Researcher: The target is an ACT domain-containing protein, with this sequence: MEPPVIVEPGSPVRQFAVMLPNRAGALAALVKLLRTSAIEVLGLSVQDSRDATIARLILSDPDTAEHIFIEKGIPHTTCDVIVVALRESGPGLLQCLDHLMGAETNIDFAYSLMPGPEGRSMLAMHVEDYEFAVTVLQTSGFKLMYQEDLSR

The starting minibinder is: SAIESEIAMNQARNAILLFLIHEEGDMEATLRQIQGFIRDQNQENLDRLERFVNDMLEEFEGDELLIRARDLIREAQ

Computed backbone of the complex, before any changes:
């Protein structure tokens, strides 16, 4: 009898939200900062509003990134996001959304990440109840990615 | 759906920004991704994306990816 394979949950993926003024120079300055850092940008989503631009970032080394943002005086917040690895073909995105919507879990925002080490598309999502949404997606057979998976 | 349209719009902006950040990306592959992401976008989103590219060109003057991405967006409009 083989021993059971136990999959330990990892750390939730940490997303940074960088608040920028609605000026082209501010976003370009962030690009230049990230260009010169040793930190890999795995995902980026820009959201414009009337008063501000929010740059959402998923990074390979969030602890180092936070130090840089604090040192440079860059206003930011963090939150936990769900990252799922999508199957290469078919309606993986739609199936993921359908499972969450069927469980009455609202998605505040979603965006794609660069493919992981295995070349699979990934989707980052923010939901109100992280633990419940993880359970729904795992029960439905989706592969959850954790910060340790992205920081390798 | 509205969520799918927003994801595709962000994918186009992400591809541009990641190319600018990483500097050693495959430009032709990136342009093909951008073309795919904008193919079915509505006019409002195409206008938003063009404004974004023009703004970035002010800071990255003469950047070949940005110029070619703008051409693709204008062709889709």
């Amino acid at each position: 009898m083989e021993p059971p394979v136990i999959v330990e949950p990892g750390s939730p993926v940490r997303q940074f939200a960088v608040m920028l003024p609605n000026r082209a120079g501010a976003l370009a300055a962030l690009v230049k900062l990230l260009r010169t850092s040793a930190i890999e940008v795995l995902g980026l989503s820009v959201q414009d509003s009337r008063d501000a631009t929010i740059a959402r970032l998923i990074l390979s080394d969030p602890d180092t990134a936070e130090h840089i943002f604090i040192e440079k005086g860059i206003p930011h917040t963090t939150c936990d996001v769900i990252v799922v690895a999508l199957r290469e073909s078919g309606p993986g995105l739609l199936q993921c959304l359908d499972h969450l919507m069927g469980a009455e879990t609202n998605i505040d925002f979603a965006y794609s990440l660069m493919p992981g080490p295995e070349g699979r598309s990934m989707l980052a999502m923010h939901v109100e109840d992280y633990e419940f949404a993880v359970t729904v997606l795992q029960t439905s057979g989706f592969k959850l990615m954790y910060q340790e998976d992205l920081s390798r | 759906s509205a969520i799918e349209s927003e994801i595709a719009m962000n994918q186009a902006r992400n591809a541009i920004l990641l190319f600018l950040i990483h500097e050693e990306g495959d430009m032709e592959a990136t342009l093909r991704q951008i073309q795919g992401f904008i193919r079915d976008q509505n006019q409002e989103n195409l206008d938003r994306l063009e404004r974004f590219v023009n703004d970035m060109l002010e800071e990255f003057e003469g950047d070949e990816l940005l110029i070619r991405a703008r051409d693709l967006i204008r062709e889709a409009q």

Modeller: Every structure and binding effect discussed here is a computational prediction, not a measurement.

Researcher: Is the I3W design a stronger binder?

Modeller: Yes, it is predicted to be stronger, and it becomes the parent, on which the next edit is made. I3, in the binder's first helix, only grazes target L97, and W3 holds no consistent contact with the target, so the contacts don't explain the gain.

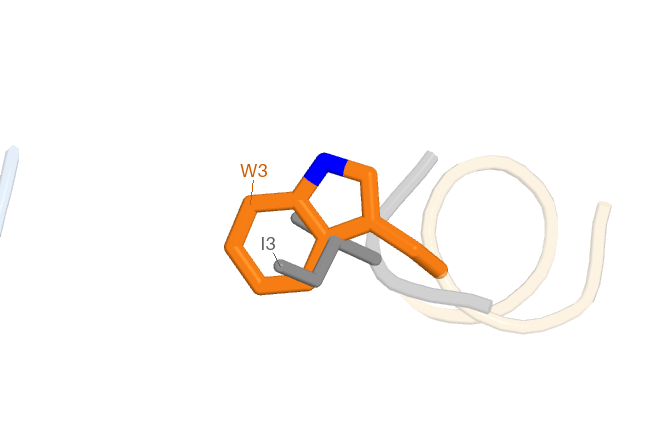
I3W, with the old binder laid onto the new pose, has no target residue near enough to draw; close-ups show old side chains in gray, new ones in orange and target residues in blue. Dashes in these pictures mark polar contacts in a single prediction; some don't hold up in repeat predictions, and the text doesn't count them.

Researcher: Is the F52I design predicted to bind the target more strongly?

Modeller: No, it appears to bind far more weakly, so the parent keeps F52. This ring in the binder's third helix brushes target L27, whereas isoleucine makes no lasting contact. Binder N14 also shifts its hydrogen bond from the backbone of target V46 to that of L44, and binder E59 loses a backbone hydrogen bond to target K32. The ring may help position the helices.

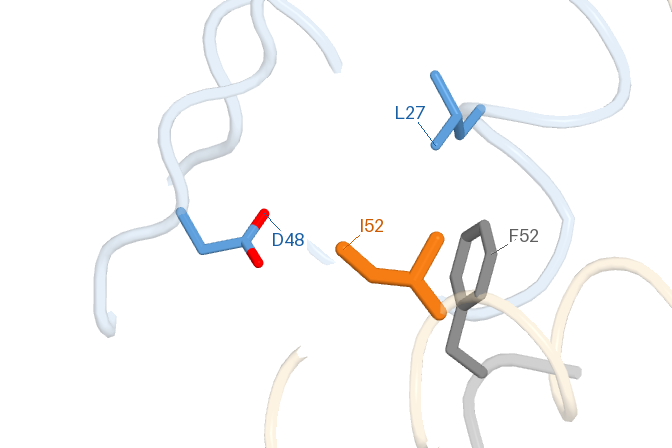
F52I, with target L27 and D48.

Researcher: Could N10L+F60L boost affinity for the target?

Modeller: No, predicted binding falls sharply, and neither edit is kept. In the parent, first-helix N10 lightly touches target V46, while loop residue F60 lies against A28, V31, K32 and R35 on a target helix. Leucine may be too small to cover that patch, but the design has no reliable pose, and either edit could be responsible.

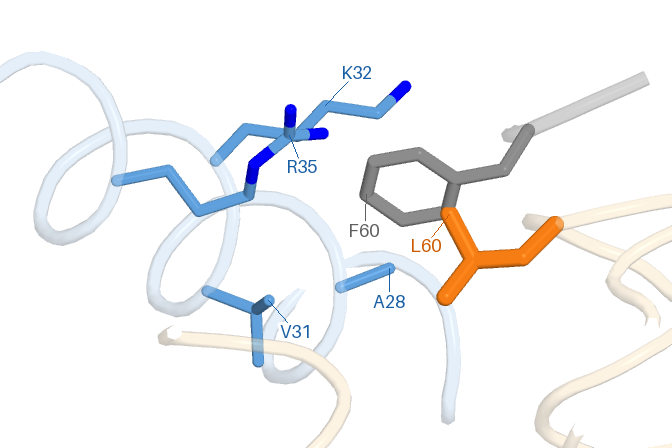
F60L, with target A28, V31, K32 and R35.

Researcher: Is the interaction likely to be reinforced by I7M+N14V?

Modeller: Yes, the prediction has it reinforced, and both first-helix edits join I3W in the parent. Neither I7 nor M7 makes a steady target contact here. Binder N14 rests on target L44 and S45 and hydrogen-bonds to the V46 backbone; V14 keeps only the L44 packing. A compact nonpolar group may suit that leucine, though its effect can't be separated from that of I7M.

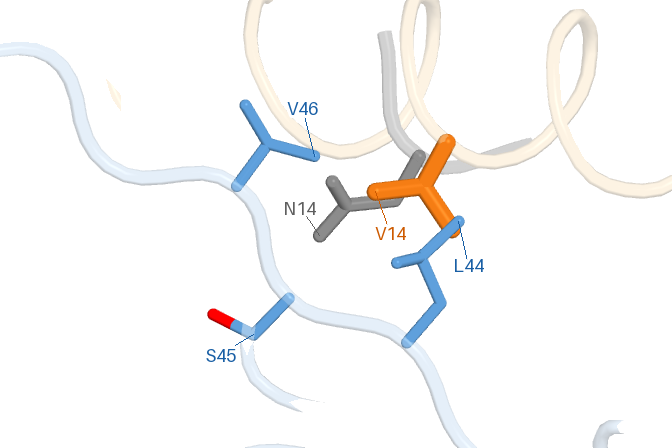
N14V, with target L44, S45 and V46.

Researcher: Does L18S+D55A make a stronger binder?

Modeller: No, it is predicted to be much weaker, and the parent stands. First-helix L18 nestles against target V41, L44 and M114, while serine only skims V41. In the third helix, D55 packs against target A24, which alanine hardly reaches. Both edits shorten a contacting side chain, and leaving the hydrophobic patch under L18 uncovered is one plausible cost.

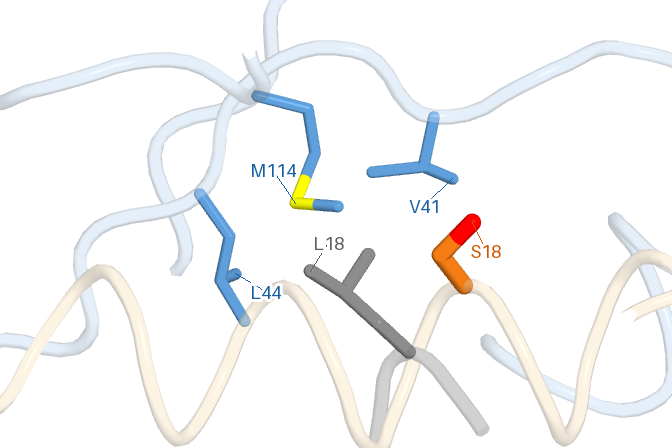
L18S, with target V41, L44 and M114.

Researcher: Is D55V+M56W predicted to bind more strongly?

Modeller: No, it appears to bind far more weakly and is dropped. The parent's third helix sets D55 against target A24 and M56 against target A28. Small alanines let helices approach closely, so tryptophan might not fit, and valine is a poor helix former. The new pose is too uncertain to confirm either idea.

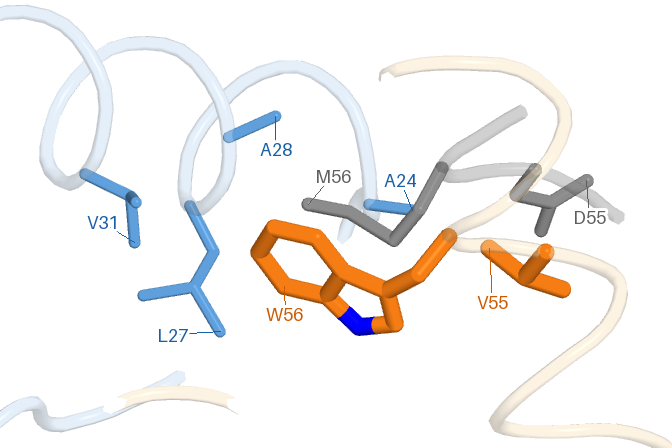
D55V+M56W, with target A24, L27, A28 and V31.

Researcher: Could L17K+F60W boost binding?

Modeller: No, it is expected to reduce binding greatly, so the parent is unchanged. First-helix L17 sits against target L27 and L44, where lysine would put a charge among nonpolar groups. Tryptophan might also crowd the target helix that binder F60 covers. Both are inferences from the parent, since this design can't be placed with confidence.

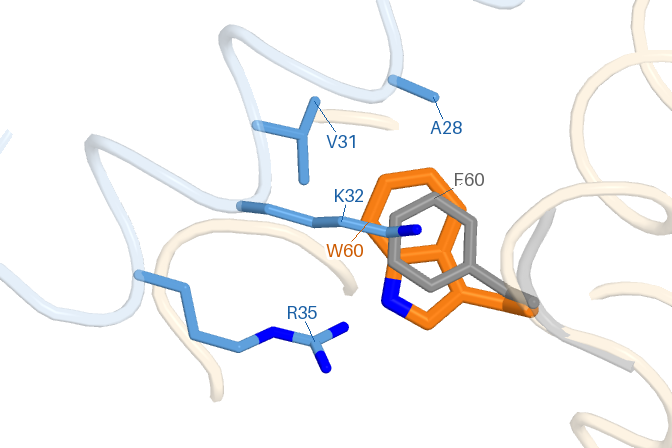
F60W, laid onto the earlier design's pose, with target A28, V31, K32 and R35.

Researcher: Is L17E+L20V likely to reinforce the interaction?

Modeller: No, the modelled interaction is severely undermined, and both edits are discarded. No dependable pose emerges. Burying glutamate against target L27 and L44 would probably be costly. Binder L20, also in the first helix, has a backbone hydrogen bond to target R35; valine could retain it in principle, but may disturb the helix.

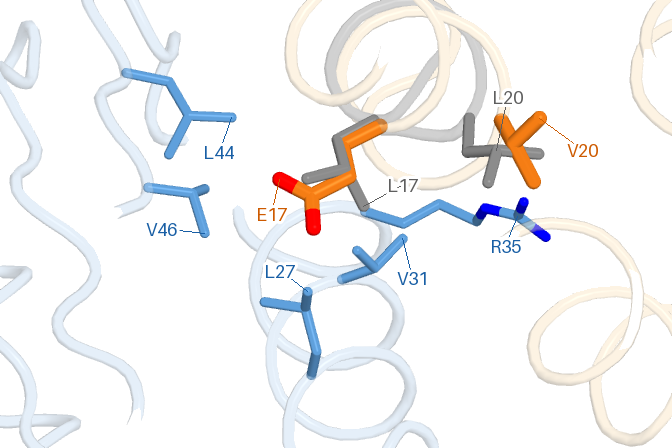
L17E+L20V, laid onto the earlier design's pose, with target L27, V31, R35, L44 and V46.

Researcher: Is the R13K+L17F design a stronger binder?

Modeller: No, it is computed to be far weaker, and the parent stays. First-helix R13 packs against target V46 and forms a salt bridge with target D48. Lysine preserves the charge, and phenylalanine keeps binder position 17 nonpolar, so shorter reach or extra bulk may be the trouble. Without a trustworthy pose, the cause stays open.

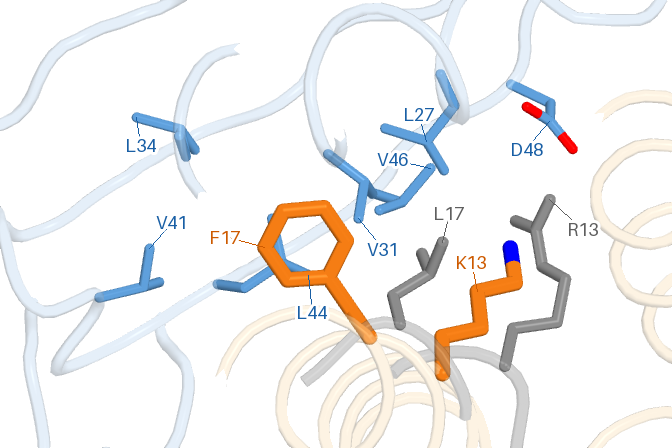
R13K+L17F, with target L27, V31, L34, V41, L44, V46 and D48.

Researcher: Is V14W+E23Y predicted to bind the target more strongly?

Modeller: No, it appears to bind much more weakly, and neither edit carries forward. Binder W14 reaches target G43 as well as L44, but binder L18 loses its own L44 contact, which suggests crowding. In a binder loop, Y23 still lies against target R35 but cannot form the salt bridge that E23 makes. Either change could account for the drop.

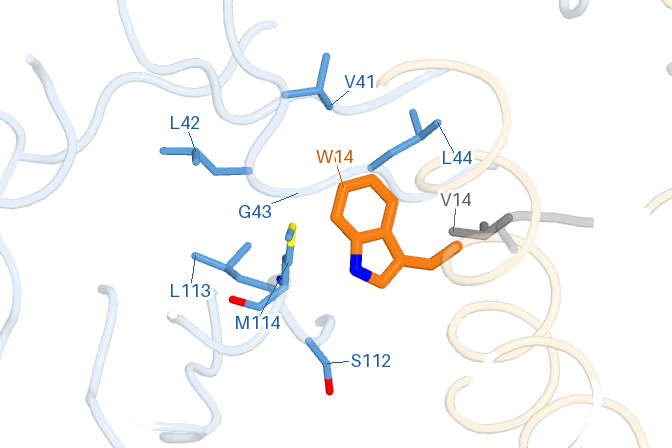
V14W, with target V41, L42, G43, L44, S112, L113 and M114.

Researcher: Could L17A alone boost affinity?

Modeller: No, predicted affinity drops steeply, so L17 stays. Leucine packs against target L27 and L44, while alanine merely grazes target V31 and L44. Binder F52 and M56 now meet target L27, and binder F60 loses target A28. This single edit shows that position 17 matters in itself, probably because leucine fills the nonpolar space between the target's helix and strand.

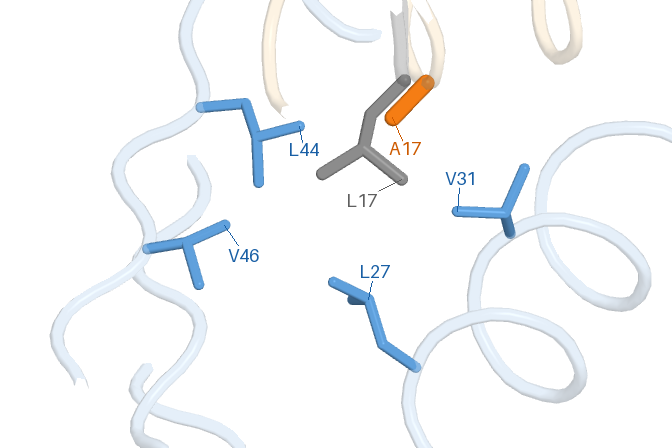
L17A, with target L27, V31, L44 and V46.

Researcher: Is the interaction likely to be reinforced by V14Q+H22N?

Modeller: Yes, it is predicted to be reinforced, and both edits enter the parent. Where V14 only packs against target L44, Q14 hydrogen-bonds to the backbone of target L44 and S112 and packs against L44 and M114. Binder Q11 also gains a hydrogen bond to target S112.

There are losses too. Binder loop residue H22 bonds to the target V41 backbone and rests on V41 and M114, whereas N22 only brushes V41. The salt bridges from binder R13 to target D48 and binder E59 to target K32 disappear, as does binder L18's contact with target L44. Glutamine's reach to the backbone plausibly outweighs this, though neither edit appears alone.

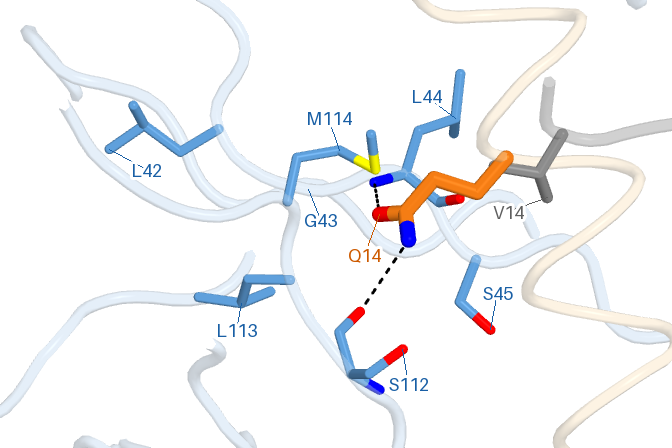
V14Q, with target L42, G43, L44, S45, S112, L113 and M114.

Researcher: Does E23R+F60L give a stronger binder?

Modeller: No, a weaker one is predicted, and the parent is retained. R23 still packs against target R35, but like charges now sit where E23 forms a salt bridge. Binder F60 covers target A28, V31 and K32, while leucine keeps only K32. Repulsion and lost packing may both contribute, even though binder R13 regains its salt bridge to target D48.

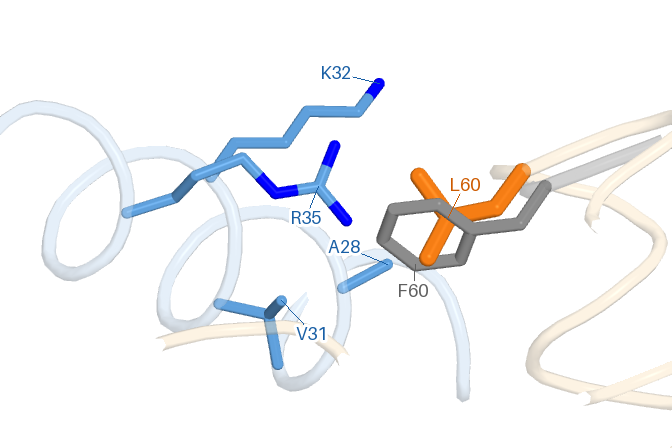
F60L, with target A28, V31, K32 and R35.

Researcher: Is N10E+L20R predicted to bind more strongly?

Modeller: No, it appears to bind far more weakly and is set aside. In the parent, N10 skims target S45 and V46, and L20 has its backbone hydrogen bond to target R35. Arginine might repel R35, and glutamate might be poorly solvated beside the strand, but the pose is too doubtful to tell.

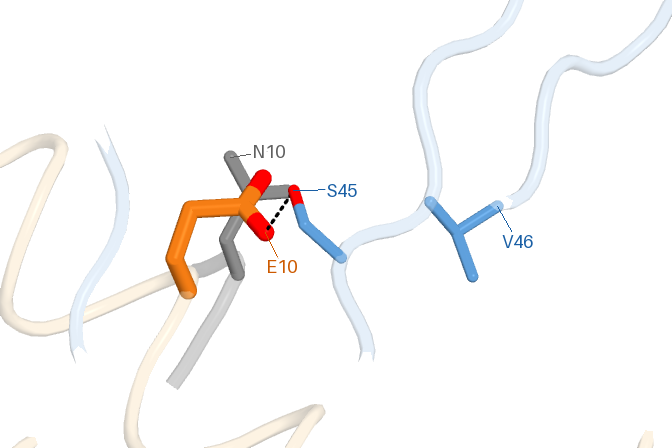
N10E, with target S45 and V46.

Researcher: Could L17Y+E59V boost binding?

Modeller: No, computed binding is greatly reduced, and the parent holds. There is no reliable placement to inspect. Tyrosine would bring a bulky ring and a hydroxyl to the spot between target L27 and L44. Third-helix E59 lies against target G25 and A28, where a short, branched valine may fit less well.

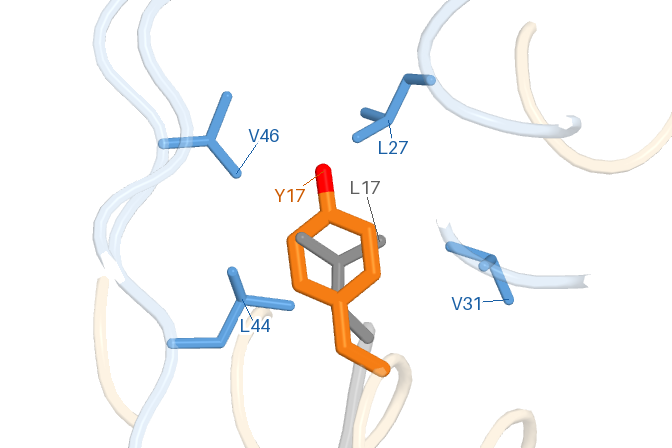
L17Y, with target L27, V31, L44 and V46.

Researcher: Is R13M+L18F likely to reinforce the interaction?

Modeller: No, it is predicted to undermine it, so neither edit is kept. M13 packs against target V46, which R13 only grazes in this parent. F18 retains leucine's contacts with target V41 and M114 and adds L42 and G43. These added contacts don't explain the loss.

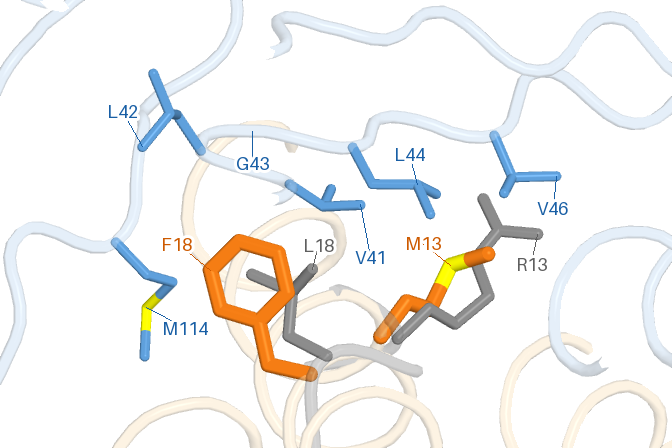
R13M+L18F, with target V41, L42, G43, L44, V46 and M114.

Researcher: Which design ranks best overall?

Modeller: The one carrying I3W+I7M+N14Q+H22N relative to the start. It is predicted to bind far better than the starting design, with a confidently modelled interface. Its sequence is: SAWESEMAMNQARQAILLFLINEEGDMEATLRQIQGFIRDQNQENLDRLERFVNDMLEEFEGDELLIRARDLIREAQ

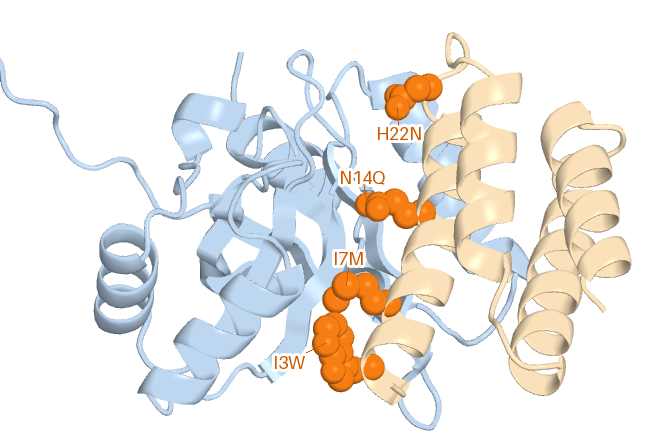
The whole final complex, with the target in pale blue, the binder in pale orange and side chains that differ from the start as orange spheres.

Researcher: What does this target want from a binder?

Modeller: The predictions favor an aliphatic core on the binder's first helix: L17 against target L27 and L44, L18 against target V41 and M114, and I21 against target V31, L34 and V41. Beside it, they favor neutral hydrogen bonding, with binder Q14 reaching the backbone of target L44 and S112, and binder Q11 bonding to S112. In the best design, W3 also packs against target L93 and L97, and M7 against target L93 and Y111, though neither shows those contacts when introduced.

Along the target helix, the favored binder has phenylalanines at 52 and 60, an acidic E23 opposite target R35, and D55, M56 and E59 against the target's small A24, G25 and A28.

The clearest things to avoid are shrinking binder L17 and removing the F52 ring. Paired edits also argue, less directly, against charged or aromatic residues at binder position 17, serine at 18, tryptophan at 14 or 56, replacing F60, and placing positive charge near target R35.